The surface this nanobody covers lies toward the C-terminal end of an HTH LytTR-type domain-containing protein from Paenibacillus. It takes in an acidic stretch of strand and loop, along with helices that present both hydrophobic side chains and lysines.

Target sequence: MDQIIVLRREGKKIHDEAEWLDVDEVNFCTRERIGREYKVVIHTDKGEYIYSNSNDAFFALMGQRNGMIMTDKGMLGNIYKMESVDYEDGKVYFNEEENEYITISTPKKNIVKEYIAKLLKK

Starting nanobody: EVQLVESGGGLVQPGGSLTLSCAASGFTSRIAFMAWYRQAPGKKRELVAGIDIRGGTYYMDSVKGRFTISRDNAKNSVYLQMNSLRAEDTAVYYCAASVKLRIDNAYWGQGTLVTVSS

Predicted complex (target, then binder):
Amino acid sequence: MDQIIVLRREGKKIHDEAEWLDVDEVNFCTRERIGREYKVVIHTDKGEYIYSNSNDAFFALMGQRNGMIMTDKGMLGNIYKMESVDYEDGKVYFNEEENEYITISTPKKNIVKEYIAKLLKK
Amino acid sequence: EVQLVESGGGLVQPGGSLTLSCAASGFTSRIAFMAWYRQAPGKKRELVAGIDIRGGTYYMDSVKGRFTISRDNAKNSVYLQMNSLRAEDTAVYYCAASVKLRIDNAYWGQGTLVTVSS
Repeated sequence: MDQIIVLRREGKKIHDEAEWLDVDEVNFCTRERIGREYKVVIHTDKGEYIYSNSNDAFFALMGQRNGMIMTDKGMLGNIYKMESVDYEDGKVYFNEEENEYITISTPKKNIVKEYIAKLLKK
Repeated sequence: EVQLVESGGGLVQPGGSLTLSCAASGFTSRIAFMAWYRQAPGKKRELVAGIDIRGGTYYMDSVKGRFTISRDNAKNSVYLQMNSLRAEDTAVYYCAASVKLRIDNAYWGQGTLVTVSS
């Protein structure tokens, strides 16, 4: 799967026209309450998008892709976009301002560290 | 233009110590990851130690407890303190730097030779 159908989000405004987003542009994903539902929010260098279908389908499909790792409940990271990891506080950062991050659950900390170490050894 | 300049290599006796230094210049983004790799004759290049901008470290098993990596983010510099050196540590040591926590698009220095011999 190389592309997914998304809606662009600017602040609180969600555009109602569907767009194709390349999966390789995804930095990380979170879940956010929007109205009465939880939606997957997709974070990229170009901005934020909302996944147009079910959350379970999203995580199932993205979990099949090499380089995507679930670090915490509802949090998916693209290993190729990570910049640093705070293992003590359990955070993975994706930008220089360190205000774009996902959390790492305690059981996942060693798994994330070993995955990164394996990639650095290549 | 990006440049990585290593220093500190040389000849040392077994059990001795050396400190390697590497200074990076020419980056337009902050350097997320800096590392030392080494290559001995006839062997593949291997990670020795790496450090991300927040201080997270990665060591190969054979150097844990003997080598310490550190960085000075203000100087864009990385250091490798090598203690209890052994003959098998003899190699060319390369500095690497990347703007992501990955190595496949890293910049590399030209290397500094460390020889551990009597």

All structures and outcomes here are computed predictions, and no binding has been measured. Residues are numbered sequentially along each chain, not by an antibody scheme.

At the start, the binder's Arg30, Arg54 and Lys100 face the target's acidic Glu83, Asp86 and Glu98, while its Phe33 and Tyr58 lie against the target helix carrying Leu120. Each design changes the template, meaning the best nanobody so far. Substituted residues always belong to the binder, and the partners they touch belong to the target.

The first design is Arg30Asn + Lys100Asp. Arg30 in CDR1 forms salt bridges with Glu83 and Glu98 and hydrogen bonds with Asn95 and Glu96, while Lys100 in CDR3 rests on Lys81 and pairs with Glu83. The modelled interaction gets weaker, and no reliable pose emerges. Removing two positive charges and adding a negative one probably suits this acidic patch poorly.

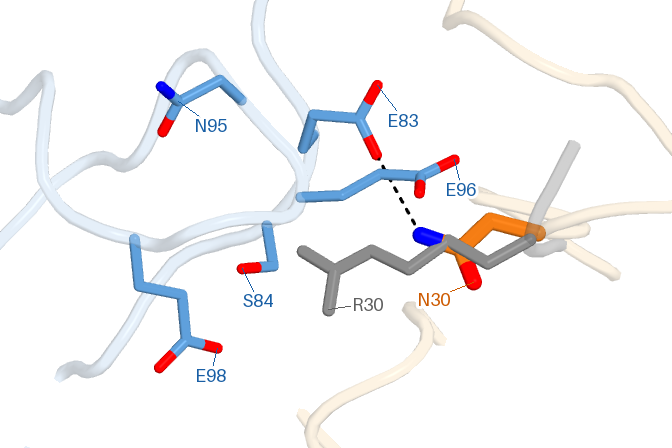
Arg30Asn beside target Glu83, Glu96 and Glu98, with the old side chain gray, the new one orange and target residues blue. These views use one predicted model apiece and draw its polar contacts as dashes; only those that persist from model to model count as bonds in the text.

Ile103Leu alters a CDR3 residue that only grazes Leu119, Leu120 and Lys122. The substitution is predicted to be damaging. The binder cannot be placed with confidence, and such slight original contacts do not explain why.

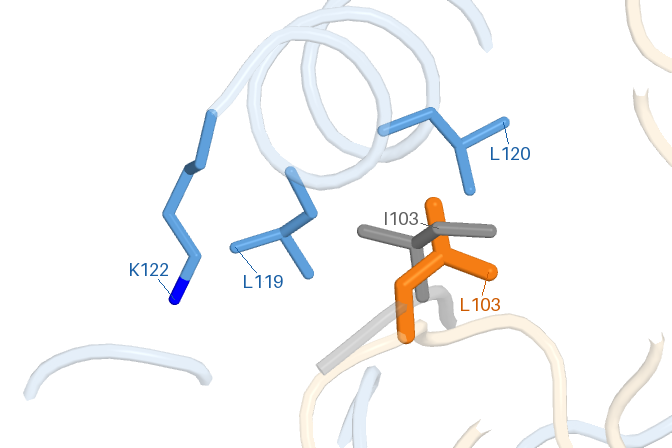
Ile103Leu near target Leu119, Leu120 and Lys122.

Arg102Val + Ile103Leu combines that substitution with one at Arg102, which lies against Tyr80 and hydrogen bonds to its backbone. The pair is predicted to stabilize the complex and becomes the template. Val102 touches Tyr80 and Leu119, Leu103 settles on Leu120, and binder Asp104 reaches Tyr80. Binder Arg30 trades its bonds to Glu83 and Asn95 for one to Ser84. Only the valine separates this design from the previous one, which suggests that a compact hydrophobic residue suits the patch between Tyr80 and Leu119.

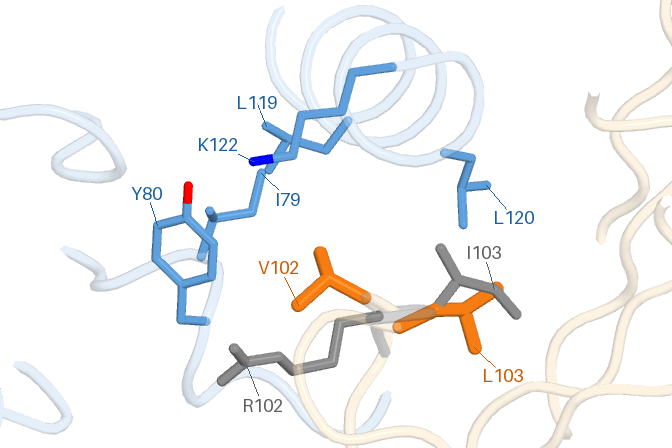
Arg102Val + Ile103Leu with target Tyr80, Leu119 and Leu120.

In Tyr58Phe + Asp104Tyr, the outgoing CDR2 tyrosine covers Ile116, Ala117 and Leu120, and the aspartate touches Tyr80. The prediction hardly moves, so the template stays. Both new residues keep those partners, and binder Val102 adds Ile79 and Ile116 without evident benefit.

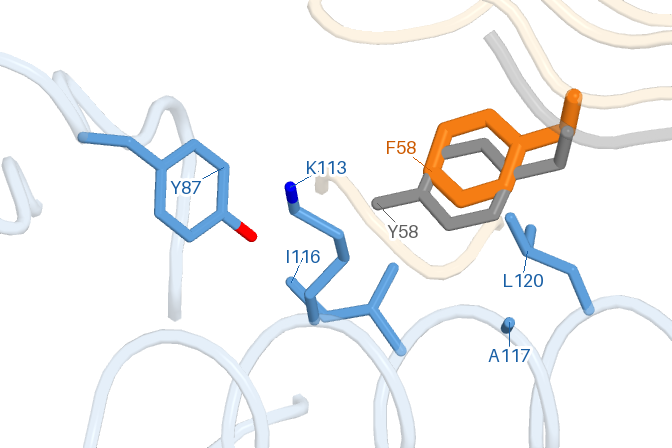
Tyr58Phe against target Ile116, Ala117 and Leu120.

Val99Leu + Lys100Gly replaces a valine that just brushes Glu83 and the lysine that pairs with it. The modelled interaction becomes much weaker, with no dependable pose. Loss of the salt bridge is a plausible cause, although this design alone cannot separate the two substitutions.

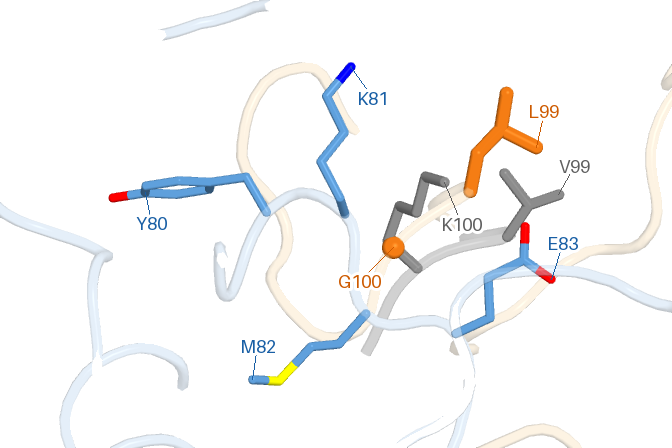
Val99Leu + Lys100Gly beside target Lys81, Met82 and Glu83.

Val99Tyr changes only the valine, with its marginal contact to Glu83. It is predicted to be tolerated, and the template is unchanged. Tyrosine makes equally little contact, so this side chain probably lies mostly outside the interface.

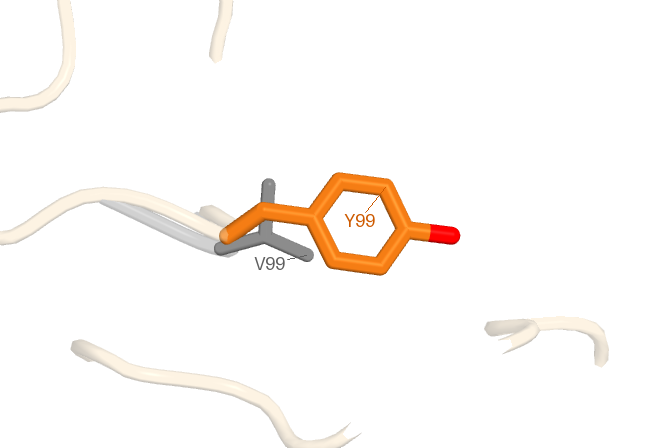
Val99Tyr, with no target residue close enough to draw.

Lys100Gly removes the side chain that lies along Lys81 and pairs with Glu83. On its own, it is predicted to destabilize the complex severely. No trustworthy pose remains, so this substitution is enough to account for the result of Val99Leu + Lys100Gly. Glycine gives up both charge and packing, and it may also loosen CDR3.

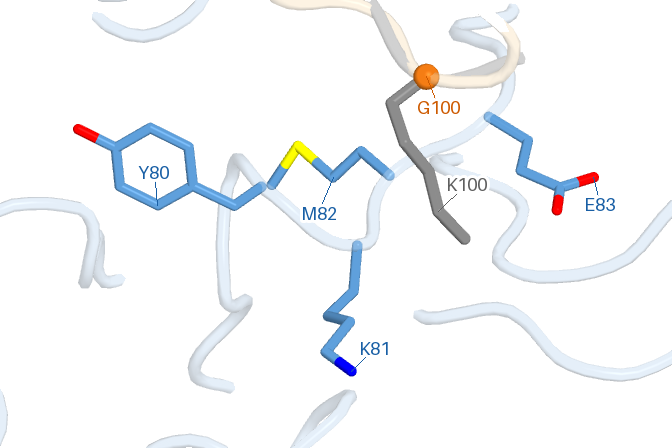
Lys100Gly near target Lys81 and Glu83.

Phe33Trp + Val102Trp enlarges the CDR1 residue on Leu120 and the CDR3 residue on Tyr80 and Leu119. The predicted effect is highly damaging. Both tryptophans retain those partners, but binder Lys100 shifts its packing from Lys81 to Glu83, and binder Asp104 leaves Tyr80. One or both rings may be too bulky for the neighboring residues to sit well.

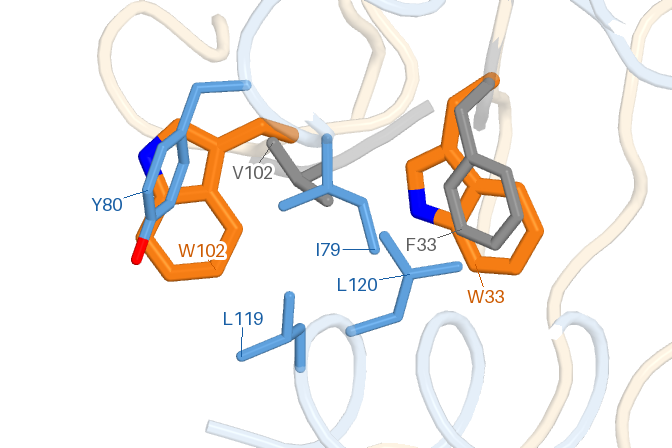
Phe33Trp + Val102Trp with target Tyr80, Leu119 and Leu120.

Leu101Val + Leu103Ile introduces two beta-branched residues. Leu101 shares a main-chain hydrogen bond with Met82 and touches Met82, Glu83 and Ser84, while Leu103 meets Leu120. The modelled interaction holds level, and neither substitution is kept. Val101 preserves the hydrogen bond and touches Ile116 in place of Ser84, and Ile103 stays on Leu120. A bond between backbones needs no particular side chain, which may explain the tolerance.

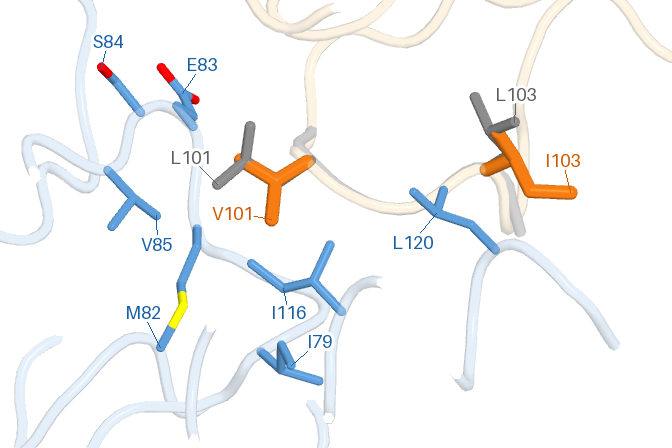
Leu101Val + Leu103Ile among target Met82, Glu83, Ile116 and Leu120.

Tyr58Phe, now alone, takes the hydroxyl off the ring covering Ile116, Ala117 and Leu120. Predicted binding is about the same, and the template keeps tyrosine. Phenylalanine holds these contacts and also reaches Lys113, suggesting that the ring matters more than its hydroxyl.

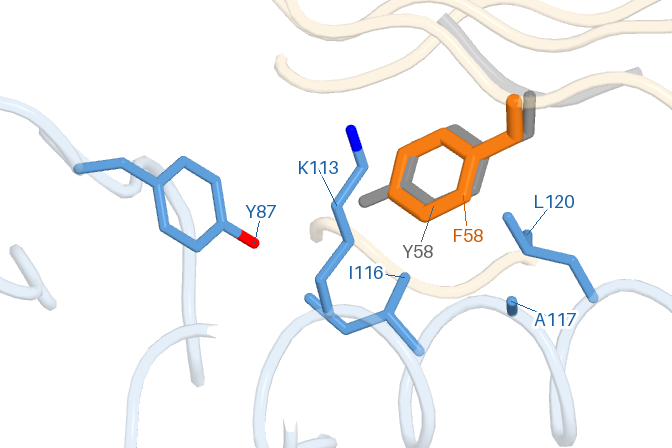
Tyr58Phe beside target Lys113, Ile116, Ala117 and Leu120.

Tyr58Arg puts a charged, flexible chain in place of that same ring on the helix. In the model, the interaction gets far weaker. Arginine still touches Ala117 and Leu120 but loses Ile116. It probably covers this hydrophobic surface less well, and it may be repelled by the target's nearby Lys113.

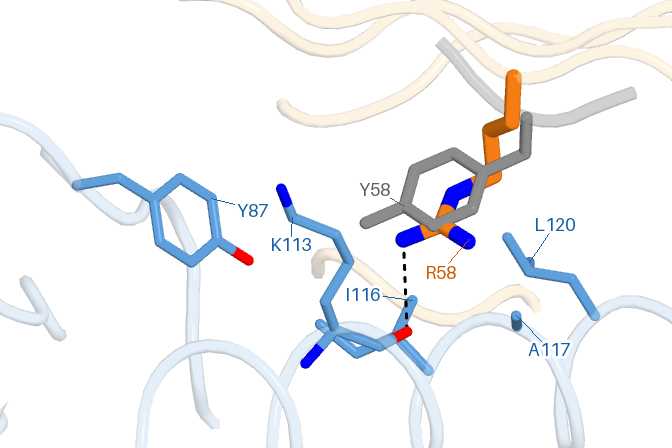
Tyr58Arg facing target Lys113, Ile116, Ala117 and Leu120.

Lys100Arg + Val102Phe changes the lysine paired with Glu83 and the valine against Tyr80 and Leu119. Together they are predicted to destabilize the complex greatly, and the pose is uncertain. Positive charge is preserved, so the longer arginine, the larger aromatic ring or both may fit poorly.

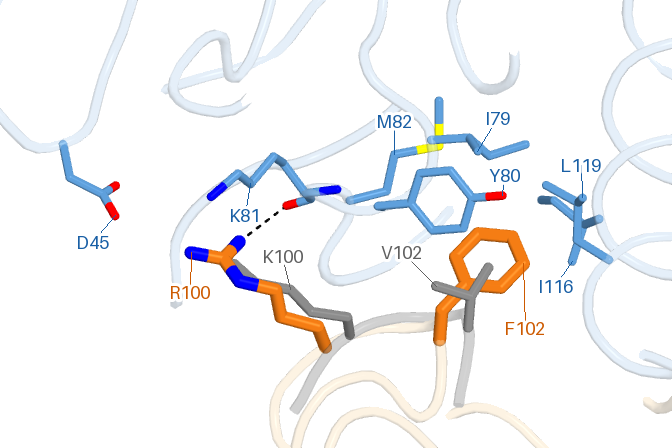
Lys100Arg + Val102Phe near target Tyr80, Lys81 and Leu119.

Arg30His + Ala32Tyr acts on CDR1, where Arg30 bonds to Ser84, touches Glu96 and pairs with Glu98, and Ala32 sits against Glu83. A large weakening of the modelled interaction follows, without a reliable placement. Histidine is shorter and mostly neutral, so it likely forfeits the salt bridge, while tyrosine may crowd Glu83.

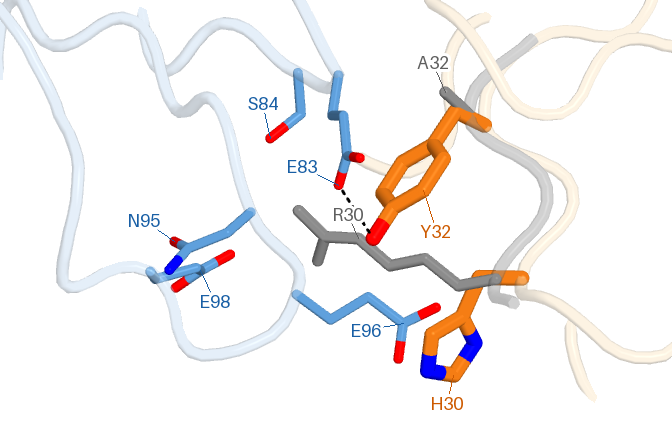
Arg30His + Ala32Tyr with target Glu83, Ser84, Glu96 and Glu98.

Val99Ala shortens the CDR3 valine that skims Glu83. The modelled interaction is essentially unchanged, and the template retains valine. Alanine also makes only glancing contact, again suggesting that this side chain contributes little.

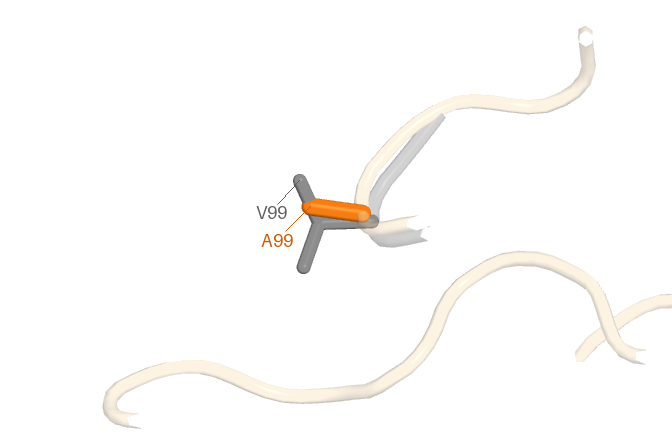
Val99Ala, with no target residue within drawing range.

Ala32Lys + Arg54Pro replaces the alanine on Glu83 and a CDR2 arginine that touches Tyr93 and forms salt bridges with Asp86 and Glu98. This design is predicted to be very damaging, and its contacts cannot be assigned. Proline removes the arginine's charge and could distort the loop, while lysine may lack room at position 32.

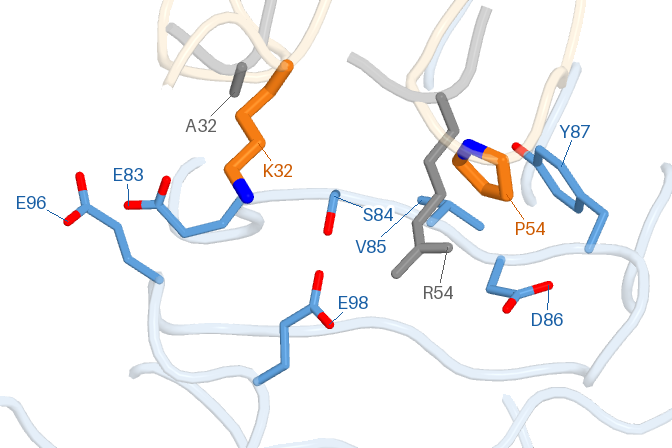
Ala32Lys + Arg54Pro near target Glu83, Asp86 and Glu98.

Arg54Glu + Lys100Asp reverses the charges of the arginine paired with Asp86 and Glu98 and the lysine paired with Glu83. The modelled interaction weakens sharply, leaving no credible pose. Acids now stand where three salt bridges began, so repulsion is the likely cause.

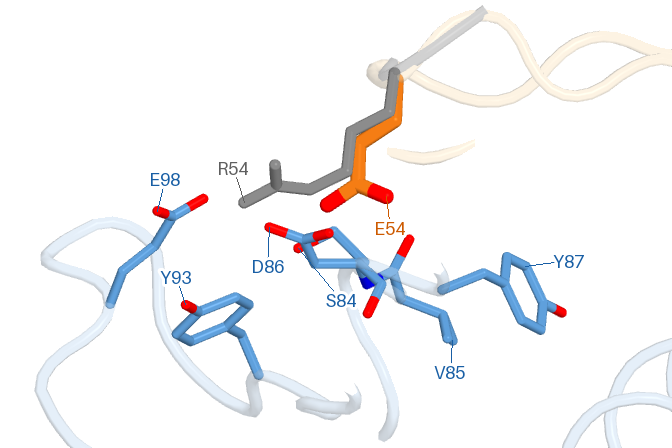
Arg54Glu, laid onto the template's pose, beside target Asp86, Tyr93 and Glu98.

Gly56Glu adds a side chain at a CDR2 position with no consistent target contact. It is predicted to be advantageous and joins the template. Glu56 rests against Tyr87 and Lys113 and forms a salt bridge with the latter. The gain probably comes from extending the interface to a spot where the target offers a positive charge.

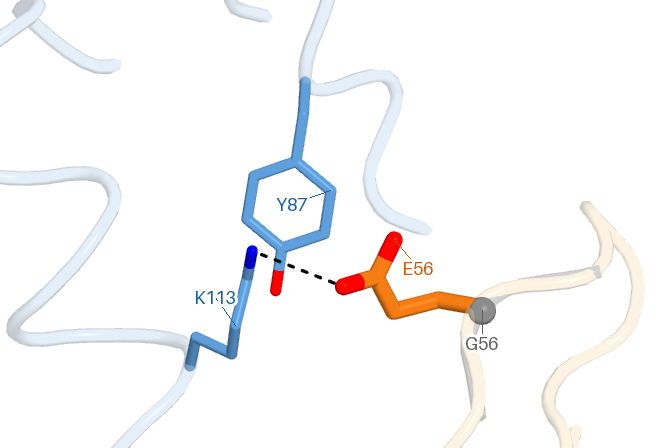
Gly56Glu with target Tyr87 and Lys113.

Glu56Asn + Val99Gly changes that glutamate on Tyr87 and Lys113, along with the valine at the edge of Glu83. The pair is predicted to be tolerated, but it does not displace the template. Asn56 loses the salt bridge, keeps Tyr87 and hydrogen bonds to the backbone of Val85, while Gly99 scarcely meets the target. Binder Arg30 and Tyr58 gain hydrogen bonds to Asn95 and Tyr87, respectively. These new bonds may offset the lost charge pair.

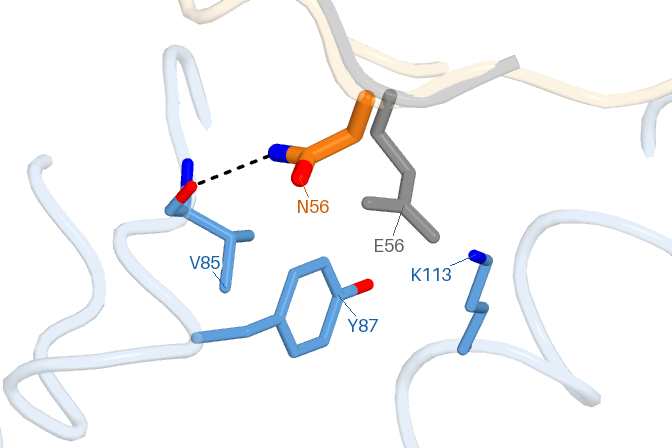
Glu56Asn near target Val85, Tyr87 and Lys113.

Phe33Met + Val102Ile exchanges the ring on Leu120 for a flexible chain and adds one carbon to the residue on Tyr80 and Leu119. The modelled interaction gets stronger, and both substitutions are kept. Met33 stays on Leu120, and Ile102 adds Ile79 and Ile116 to the valine's partners. Binder Leu47 gains Lys121, while binder Leu101 loses Ile116. Isoleucine may fill the hydrophobic patch more completely, although neither substitution is tested alone.

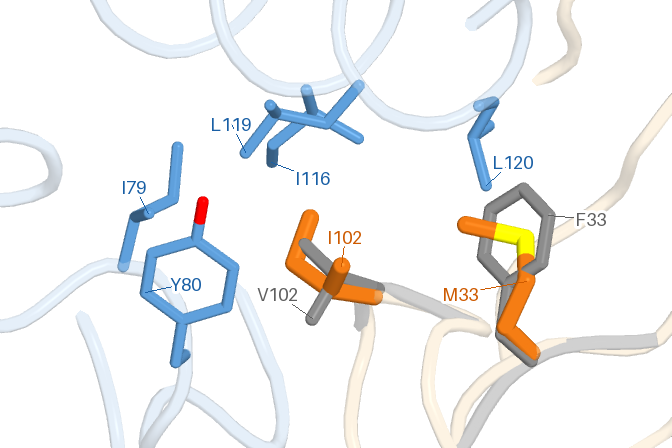
Phe33Met + Val102Ile among target Ile79, Tyr80, Ile116, Leu119 and Leu120.

The best design overall carries Phe33Met + Gly56Glu + Arg102Ile + Ile103Leu relative to the start. Its modelled interaction is far stronger than that of the starting nanobody, though the interface is predicted with only moderate confidence.

Final nanobody: EVQLVESGGGLVQPGGSLTLSCAASGFTSRIAMMAWYRQAPGKKRELVAGIDIRGETYYMDSVKGRFTISRDNAKNSVYLQMNSLRAEDTAVYYCAASVKLILDNAYWGQGTLVTVSS

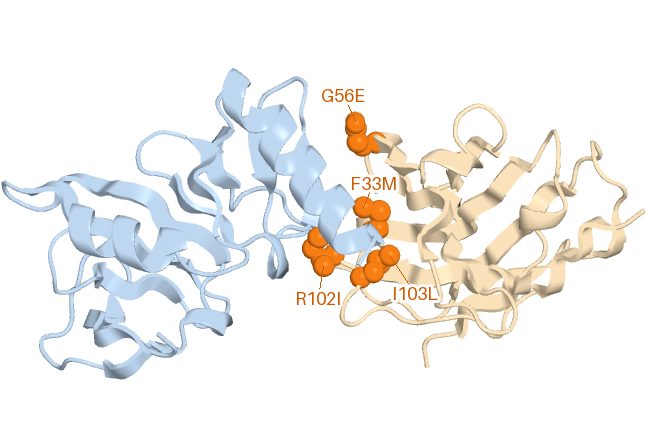
The final complex, with the target pale blue, the binder pale orange and side chains that differ from the start as orange spheres.

The predictions favor a binder that meets the target's acidic patch with positive charge. The clearest case is binder Lys100, paired with target Glu83. Binder Arg30 and Arg54, which between them engage target Asp86 and Glu98, also look worth keeping, though each is changed only alongside another residue. Binder position 56 favors a polar side chain reaching target Tyr87, either glutamate, which also pairs with target Lys113, or apparently asparagine.

Against the helices, the predictions favor hydrophobic residues of the right size: tyrosine or phenylalanine at binder position 58, valine or isoleucine at 102, and methionine or phenylalanine at 33. Branched aliphatic residues suit binder positions 101 and 103, with the backbone of 101 bonded to target Met82, while position 99 accepts small and large side chains alike. The models argue against removing or reversing the binder's positive charges at 30, 54 and 100, and against arginine at 58. On the less direct evidence of paired substitutions, they also discourage large residues at 32, tryptophan at 33 and aromatic rings at 102.